Researcher: The target is a metal-binding protein from Pseudomonadota: MSIITHRSMWIALVFALFLSACTDATQINNDSEAVTESPITSLTVYKSRSCKCCQKWVNHIEEHGFDADVSNVTLMSRIKDKYGVAPNYRSCHTALSPGGFVFEGHIPAKFIQQFLDNIPEGAIGLSVPAMPIGSPGMEVGDQFRPYLILQLNDDGSATTYAEVNTYEEQF

The starting design is a 74-residue minibinder: DDEKVFEYVKEKLQEIAEEFAESNDIEKFLDRLQELPEDPKFILMMAGLPPESQQKAYQMIWSAQYIVEKAYEQ

Structure prediction before any mutation:
């Protein structure tokens, strides 16, 4: 009785350890240059079906190291309510990291990555309210106006996360 | 001029609301609301405003969306 169950458990344990060791032993993390140097962060992007500037923003984040999982929704305010984006901080689209941080509006990918690399205490995400000209996906010729990136906090407050004063600062 | 832009937004929102009142099609309503801020003419008008006034103009559009969405959801 004990011998038969021991053998089956040992085979299953070795198989499970081998799969874990194969995953770890791939050395993809350190030595494999053919594999992406770091994990690609996937963002879930909620937008209205017809939002072209939202799609341009999706293209921007995909060009700059993110994977976008687009979900077209009819009632965007439900999404914004669910993820704590108060009306004063809203834009046309809402993105979510796997860790549940919210990214509202035309935020440059650079600042999303910066935020995810060092999450401020009490932050729930970032917002670029409205749709500032020259922000990613809002390009009209070479026009640009300075804008703020706000940090949204779990107490409902918002603080300045970054100032974007030039087009070049977005990259 | 801030007031000209705010009046333009009000006129566009009234036009879109009238279309919605006739069609009762919420997807068309929301599509029309989304088309306004993507219009290059509108974007250039926004660029001529102080940042606070730009935010107010966009908030007028999304406030209209929010009110209709909440009323429609019951």
């Amino acid at each position: 009785m004990s011998i038969i169950t021991h053998r089956s458990m040992w085979i299953a344990l070795v198989f499970a350890l081998f799969l874990s060791a194969c995953t770890d032993a791939t050395q993809i993390n350190n030595d494999s240059e053919a594999v992406t140097e770091s994990p690609i962060t996937s963002l879930t992007v909620y937008k209205s079906r017809s939002c072209k500037c939202c799609q341009k923003w999706v293209n921007h984040i995909e060009e700059h190291g993110f994977d976008a999982d687009v979900s077209n929704v009819t009632l965007m305010s439900r999404i914004k309510d669910k993820y704590g984006v108060a009306p004063n901080y809203r834009s046309c689209h809402t993105a979510l990291s796997p860790g549940g941080f919210v990214f509202e509006g035309h935020i440059p990918a650079k600042f999303i990555q910066q935020f995810l690399d060092n999450i401020p205490e009490g932050a729930i995400g970032l917002s670029v309210p409205a749709m500032p000209i020259g922000s990613p996906g809002m390009e009209v010729g070479d026009q640009f106006r300075p804008y703020l990136i706000l940090q949204l906090n779990d107490d409902g407050s918002a603080t300045t996360y970054a100032e974007v004063n030039t087009y070049e600062e977005q990259f | 001029d801030d007031e000209k832009v705010f009046e333009y937004v009000k006129e566009k929102l009234q036009e879109i609301a009238e279309e919605f009142a006739e069609s009762n099609d919420i997807e068309k309503f929301l599509d029309r609301l989304q088309e306004l801020p993507e219009d290059p003419k509108f974007i250039l008008m926004m660029a001529g405003l102080p940042p606070e006034s730009q935010q107010k103009a966009y908030q007028m559009i999304w406030s209209a969306q929010y009110i209709v969405e909440k009323a429609y959801e019951q």

How does it sit?

Modeller: Binder helix 2 lies against target S50 to C53, helix 3 covers target I133, M138 and V140, and helix 4 runs from target M131 to L75. All structures and effects on binding here are a prediction model's estimates, not measurements. Each mutant is compared with the reference, the best design so far.

Researcher: What does I43→F do in helix 3?

Modeller: Predicted affinity falls. Phenylalanine keeps isoleucine's contacts with target M138 and V140 but loses I133, and binder L44 and A47 lose packing too. The ring may be too bulky for this hydrophobic patch.

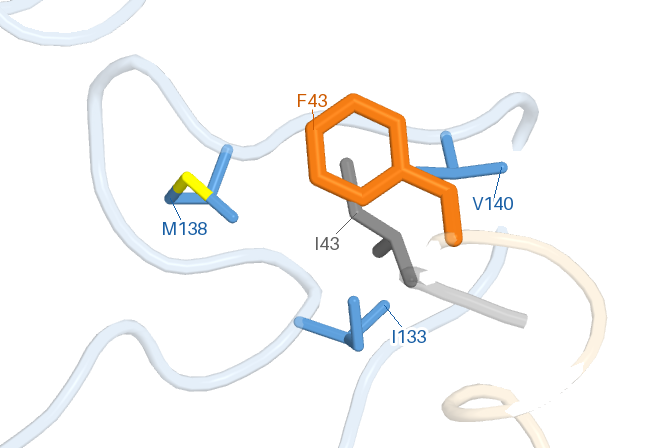
I43→F beside target I133, M138 and V140, with the old side chain gray, the new one orange and target residues blue. Throughout, dashed lines are the polar contacts of just the one model drawn; the description keeps to bonds found in a majority of the models.

Researcher: And E38→F, in helix 2?

Modeller: The mutant is predicted to bind more weakly. Glutamate hydrogen-bonds to the backbone of target K52 and C53. Phenylalanine cannot, and new packing on target C92 and M131 apparently fails to compensate.

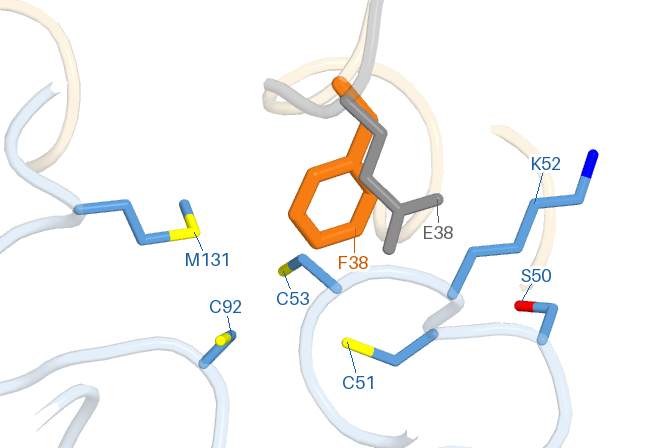
E38→F beside target S50 to C53, C92 and M131.

Researcher: What about E69→L, in helix 4?

Modeller: Predicted affinity falls sharply. E69 rests against target L75, but the mutant cannot be placed reliably, so there are no new contacts to explain the loss.

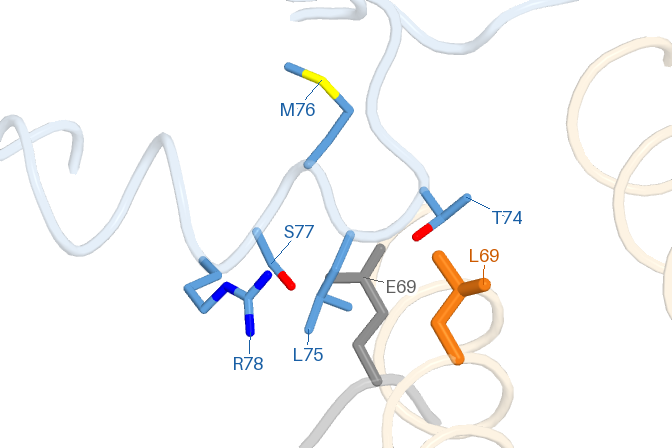
E69→L beside target T74 to R78.

Researcher: L30→Y, in helix 2?

Modeller: Predicted affinity is about unchanged. Leucine has no stable partner, while tyrosine touches target T74 and L75 and hydrogen-bonds to the T74 backbone. The added contacts bring no evident benefit, so L30 stays.

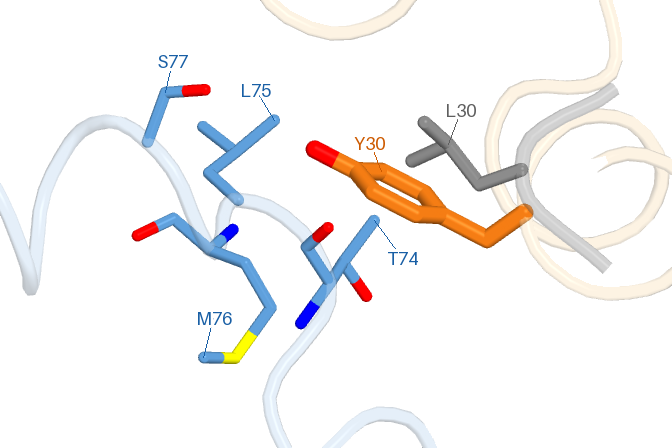
L30→Y beside target T74 to S77.

Researcher: How does I43→L + Y58→F + E73→D fare?

Modeller: It is predicted to bind more weakly. The binder shifts, L43 only grazes its patch, and binder L44 and A47 lose packing. In helix 4, F58 still meets target A130 and M131, while D73 trades target L75 for a salt bridge to R78. This mutant alone cannot apportion the loss.

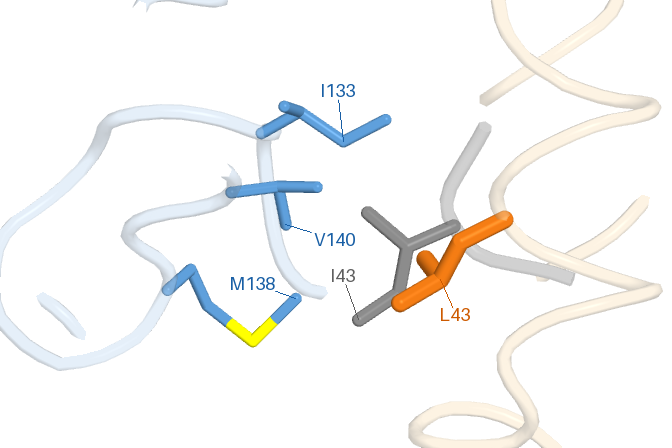
I43→L beside target I133, M138 and V140, with the old binder overlaid on the new pose.

Researcher: A47→I, in helix 3?

Modeller: Predicted binding stays level. Alanine touches target I133, and its backbone hydrogen-bonds to target R145. Isoleucine meets target Q143 instead. Neighboring packing thins, perhaps offset by new salt bridges from binder E27 and D31 to target R49.

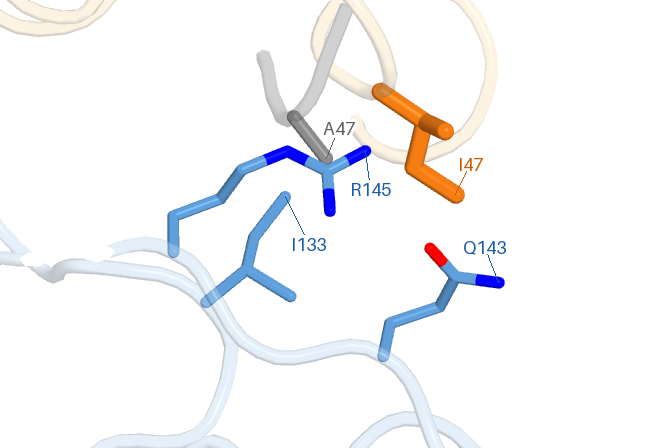
A47→I beside target I133, Q143 and R145.

Researcher: And L30→I + D31→G + A47→L?

Modeller: Predicted affinity falls. In a shifted pose, I30 reaches target T74 and L47 adds target Q143, but G31 loses aspartate's hydrogen bond to target S50. Glycine may also destabilize helix 2, though its effect is not isolated.

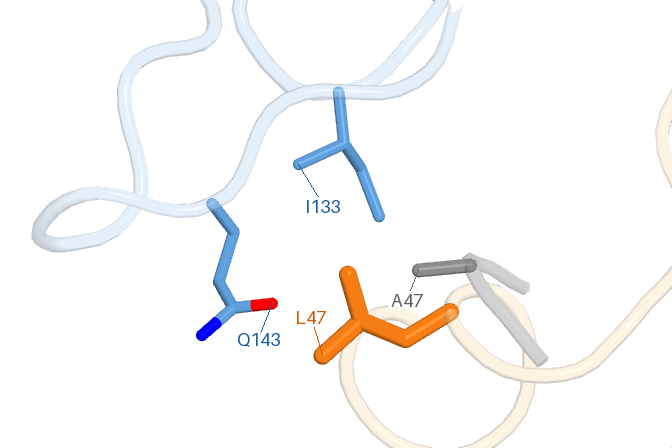
A47→L beside target I133 and Q143, with the old binder overlaid on the new pose.

Researcher: What happens with E38→L?

Modeller: It is predicted to bind much more weakly. Leucine loses the hydrogen bonds to target K52 and C53, finds no lasting contact, and the binder moves. A hydrocarbon side chain cannot satisfy polar backbone groups.

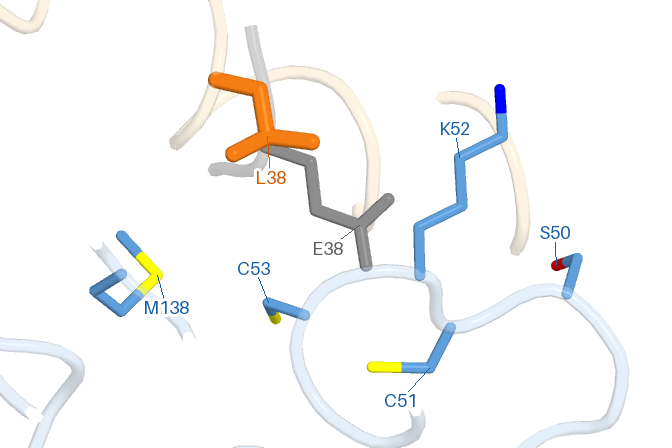
E38→L beside target S50 to C53 and M138.

Researcher: And E38→V?

Modeller: Predicted affinity again falls steeply. Valine touches target C53 and M131 in an altered pose, without the backbone bonds. All three hydrophobic replacements lose those bonds, suggesting that the carboxylate is what matters.

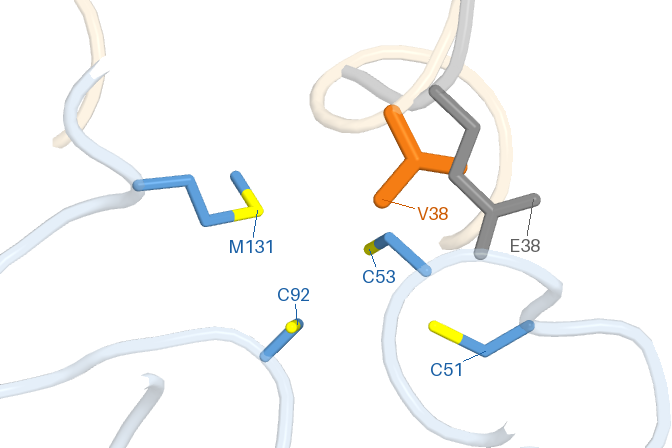
E38→V beside target C51, C53, C92 and M131, with the old binder overlaid on the new pose.

Researcher: What about E27→H + A47→D + E73→Y?

Modeller: The mutant is predicted to bind far more weakly. Position 27, in helix 2, still has no stable partner, D47 loses target I133 and only brushes R145, and Y73 loses target L75. The pose shifts. Charge beside the hydrophobic patch may hurt, but the causes cannot be separated.

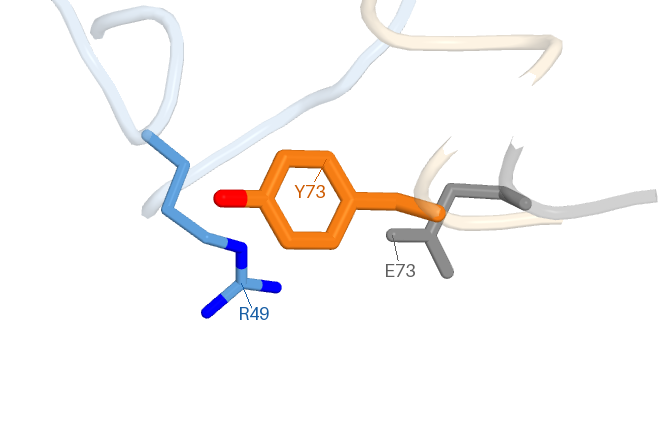
E73→Y with target R49, the old binder overlaid on the new pose.

Researcher: L44→K + W62→D + E69→L?

Modeller: Predicted affinity falls sharply, and no reliable pose emerges. In the reference, L44 in helix 3 touches target I133, V140 and Q143, and W62 in helix 4 touches target S91 and C92. Charges could spoil that packing, but E69→L alone already causes a large drop.

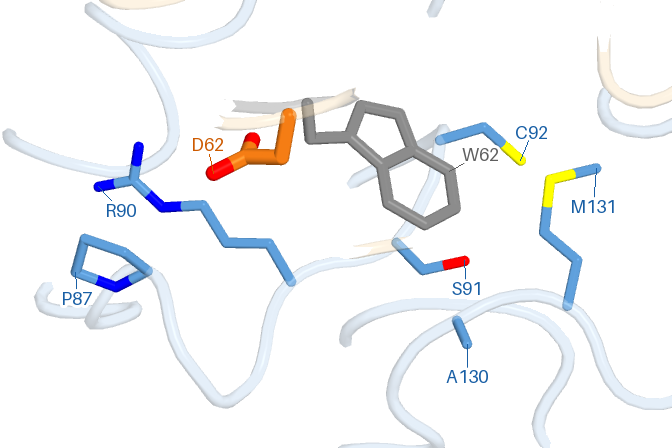
W62→D beside target R90, S91, C92 and M131, with the mutant overlaid on the earlier pose.

Researcher: What does Y58→F do alone?

Modeller: It is predicted to bind more weakly. Either ring lies against target A130 and M131, but binder L44 and A47 lose packing. The hydroxyl seems to matter, although its local contacts do not show why.

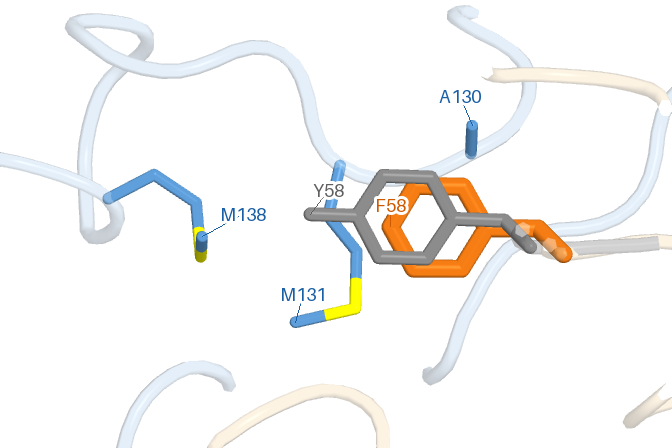
Y58→F beside target A130, M131 and M138.

Researcher: Q34→V, in helix 2?

Modeller: Predicted affinity rises greatly, and this mutant replaces the starting design as the reference. Glutamine touches target C51, while valine touches both S48 and C51. Binder E27 and D31 gain salt bridges to target R49, and binder Y72 reaches target T74. A shorter side chain may let the helix settle better.

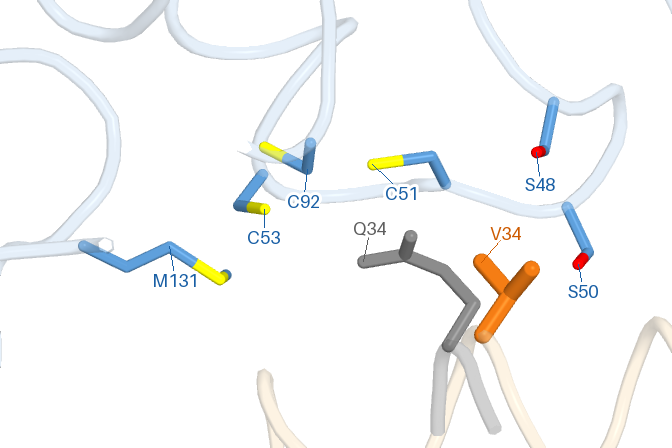
Q34→V beside target S48, S50 and C51.

Researcher: Adding A64→V, in helix 4?

Modeller: Predicted affinity barely moves, so A64 stays. Neither side chain engages the target, although the binder's A47 backbone picks up a hydrogen bond to target R145.

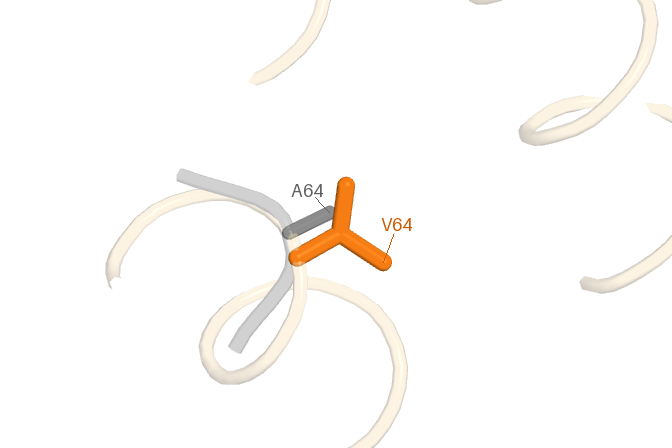
A64→V, with no target residue near enough to draw.

Researcher: How about V34→N + P37→M + W62→F?

Modeller: It is predicted to bind more tightly, and all three replacements enter the reference. N34 keeps valine's contact with target C51 and adds hydrogen bonds to S48 and S50. M37, in helix 2, only skims target M131, where proline packed. F62 keeps tryptophan's contacts with target R90, S91, A130 and M131 and adds C92. The pose shifts, and binder E38 loses target C53. The new hydrogen bonds may help, but no single replacement can take the credit.

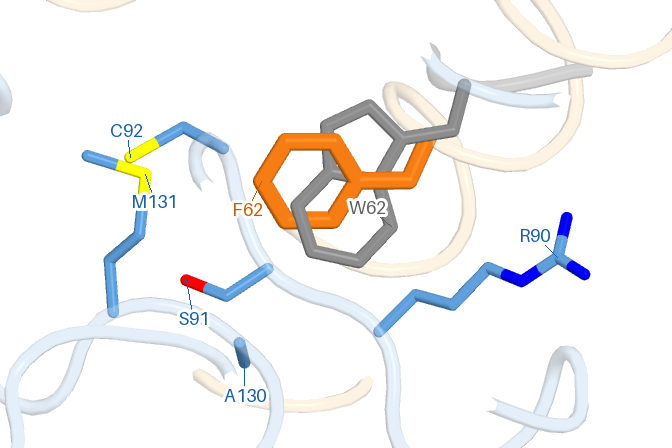
W62→F beside target R90, S91, C92, A130 and M131.

Researcher: And Q54→E, in helix 4?

Modeller: Predicted affinity rises, making this the reference. Glutamine rests on target I133, whereas glutamate forms a salt bridge with target R145, so complementary charge probably helps. Binder E38 also regains target C53, and binder I43 gains target I133.

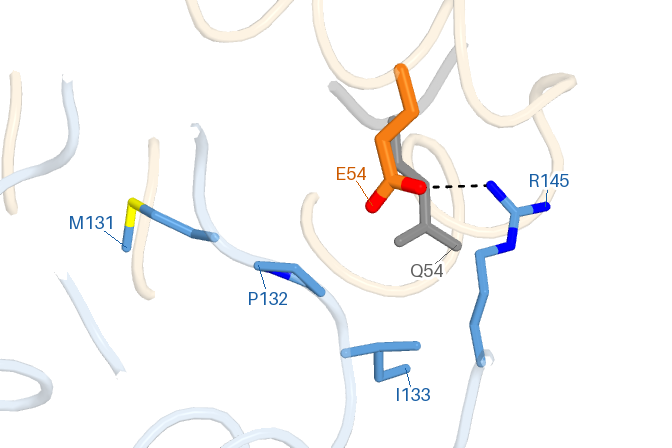
Q54→E beside target I133 and R145.

Researcher: L36→F, in helix 2?

Modeller: Predicted binding is much the same, so L36 stays. Neither residue holds a target contact, and losing binder M37's touch on target M131 seems to cost little.

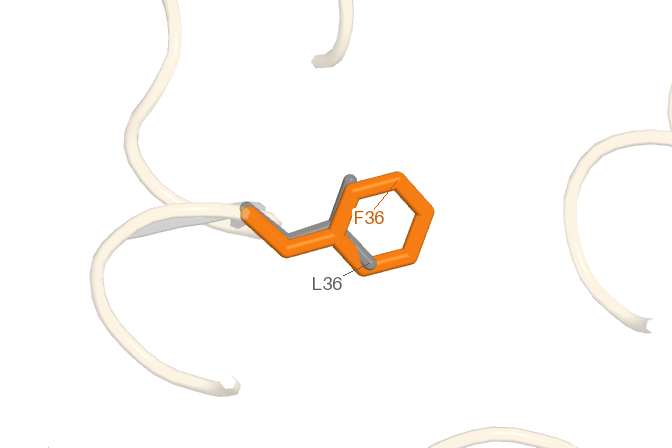
L36→F, with no target residue near enough to draw.

Researcher: Q59→R, in helix 4?

Modeller: Predicted affinity holds steady, so Q59 stays. Glutamine grazes target P87 and N88. Arginine packs against N88, but binder Q55 loses its hydrogen bond to that residue's backbone, perhaps an even trade.

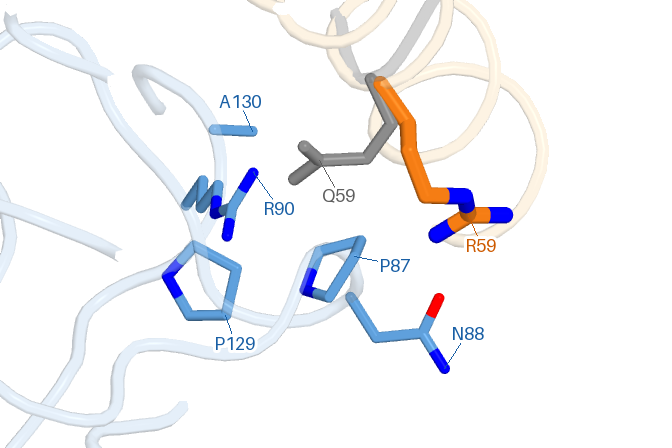
Q59→R beside target P87, N88 and P129.

Researcher: Which design is best overall?

Modeller: The one carrying Q34→N + P37→M + Q54→E + W62→F, predicted to bind far more tightly than the start: DDEKVFEYVKEKLQEIAEEFAESNDIEKFLDRLNELMEDPKFILMMAGLPPESEQKAYQMIFSAQYIVEKAYEQ

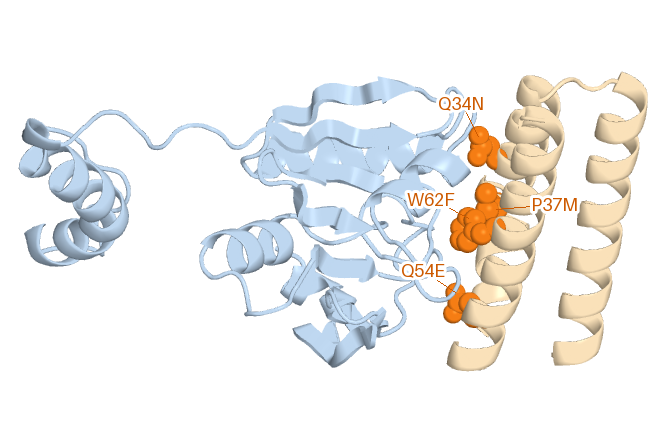
The final complex, with the target pale blue, the binder pale orange and side chains differing from the start as orange spheres.

Researcher: What does this target want from a binder?

Modeller: On helix 2, the predictions favor glutamate at 38, bonding to the backbone of target K52 and C53, and a compact residue at 34 beside target S48 and C51: valine, or asparagine alongside binder M37 and F62. On helix 3, they favor I43, L44 and A47 over the hydrophobic patch around target I133 and V140.

On helix 4, they favor glutamate at 54 facing target R145, tyrosine at 58 and an aromatic ring at 62 against target M131, and glutamate at 69. In the final model, E69 hydrogen-bonds to the backbone of target M76 and S77, which may explain why leucine fares badly there. Binder K70 and E73 add salt bridges to target D81 and R78, respectively.

The predictions argue against hydrophobic replacements at binder 38 or 69 and phenylalanine at 43 or 58, and show no gain from extra bulk alone at 30, 36, 47, 59 or 64.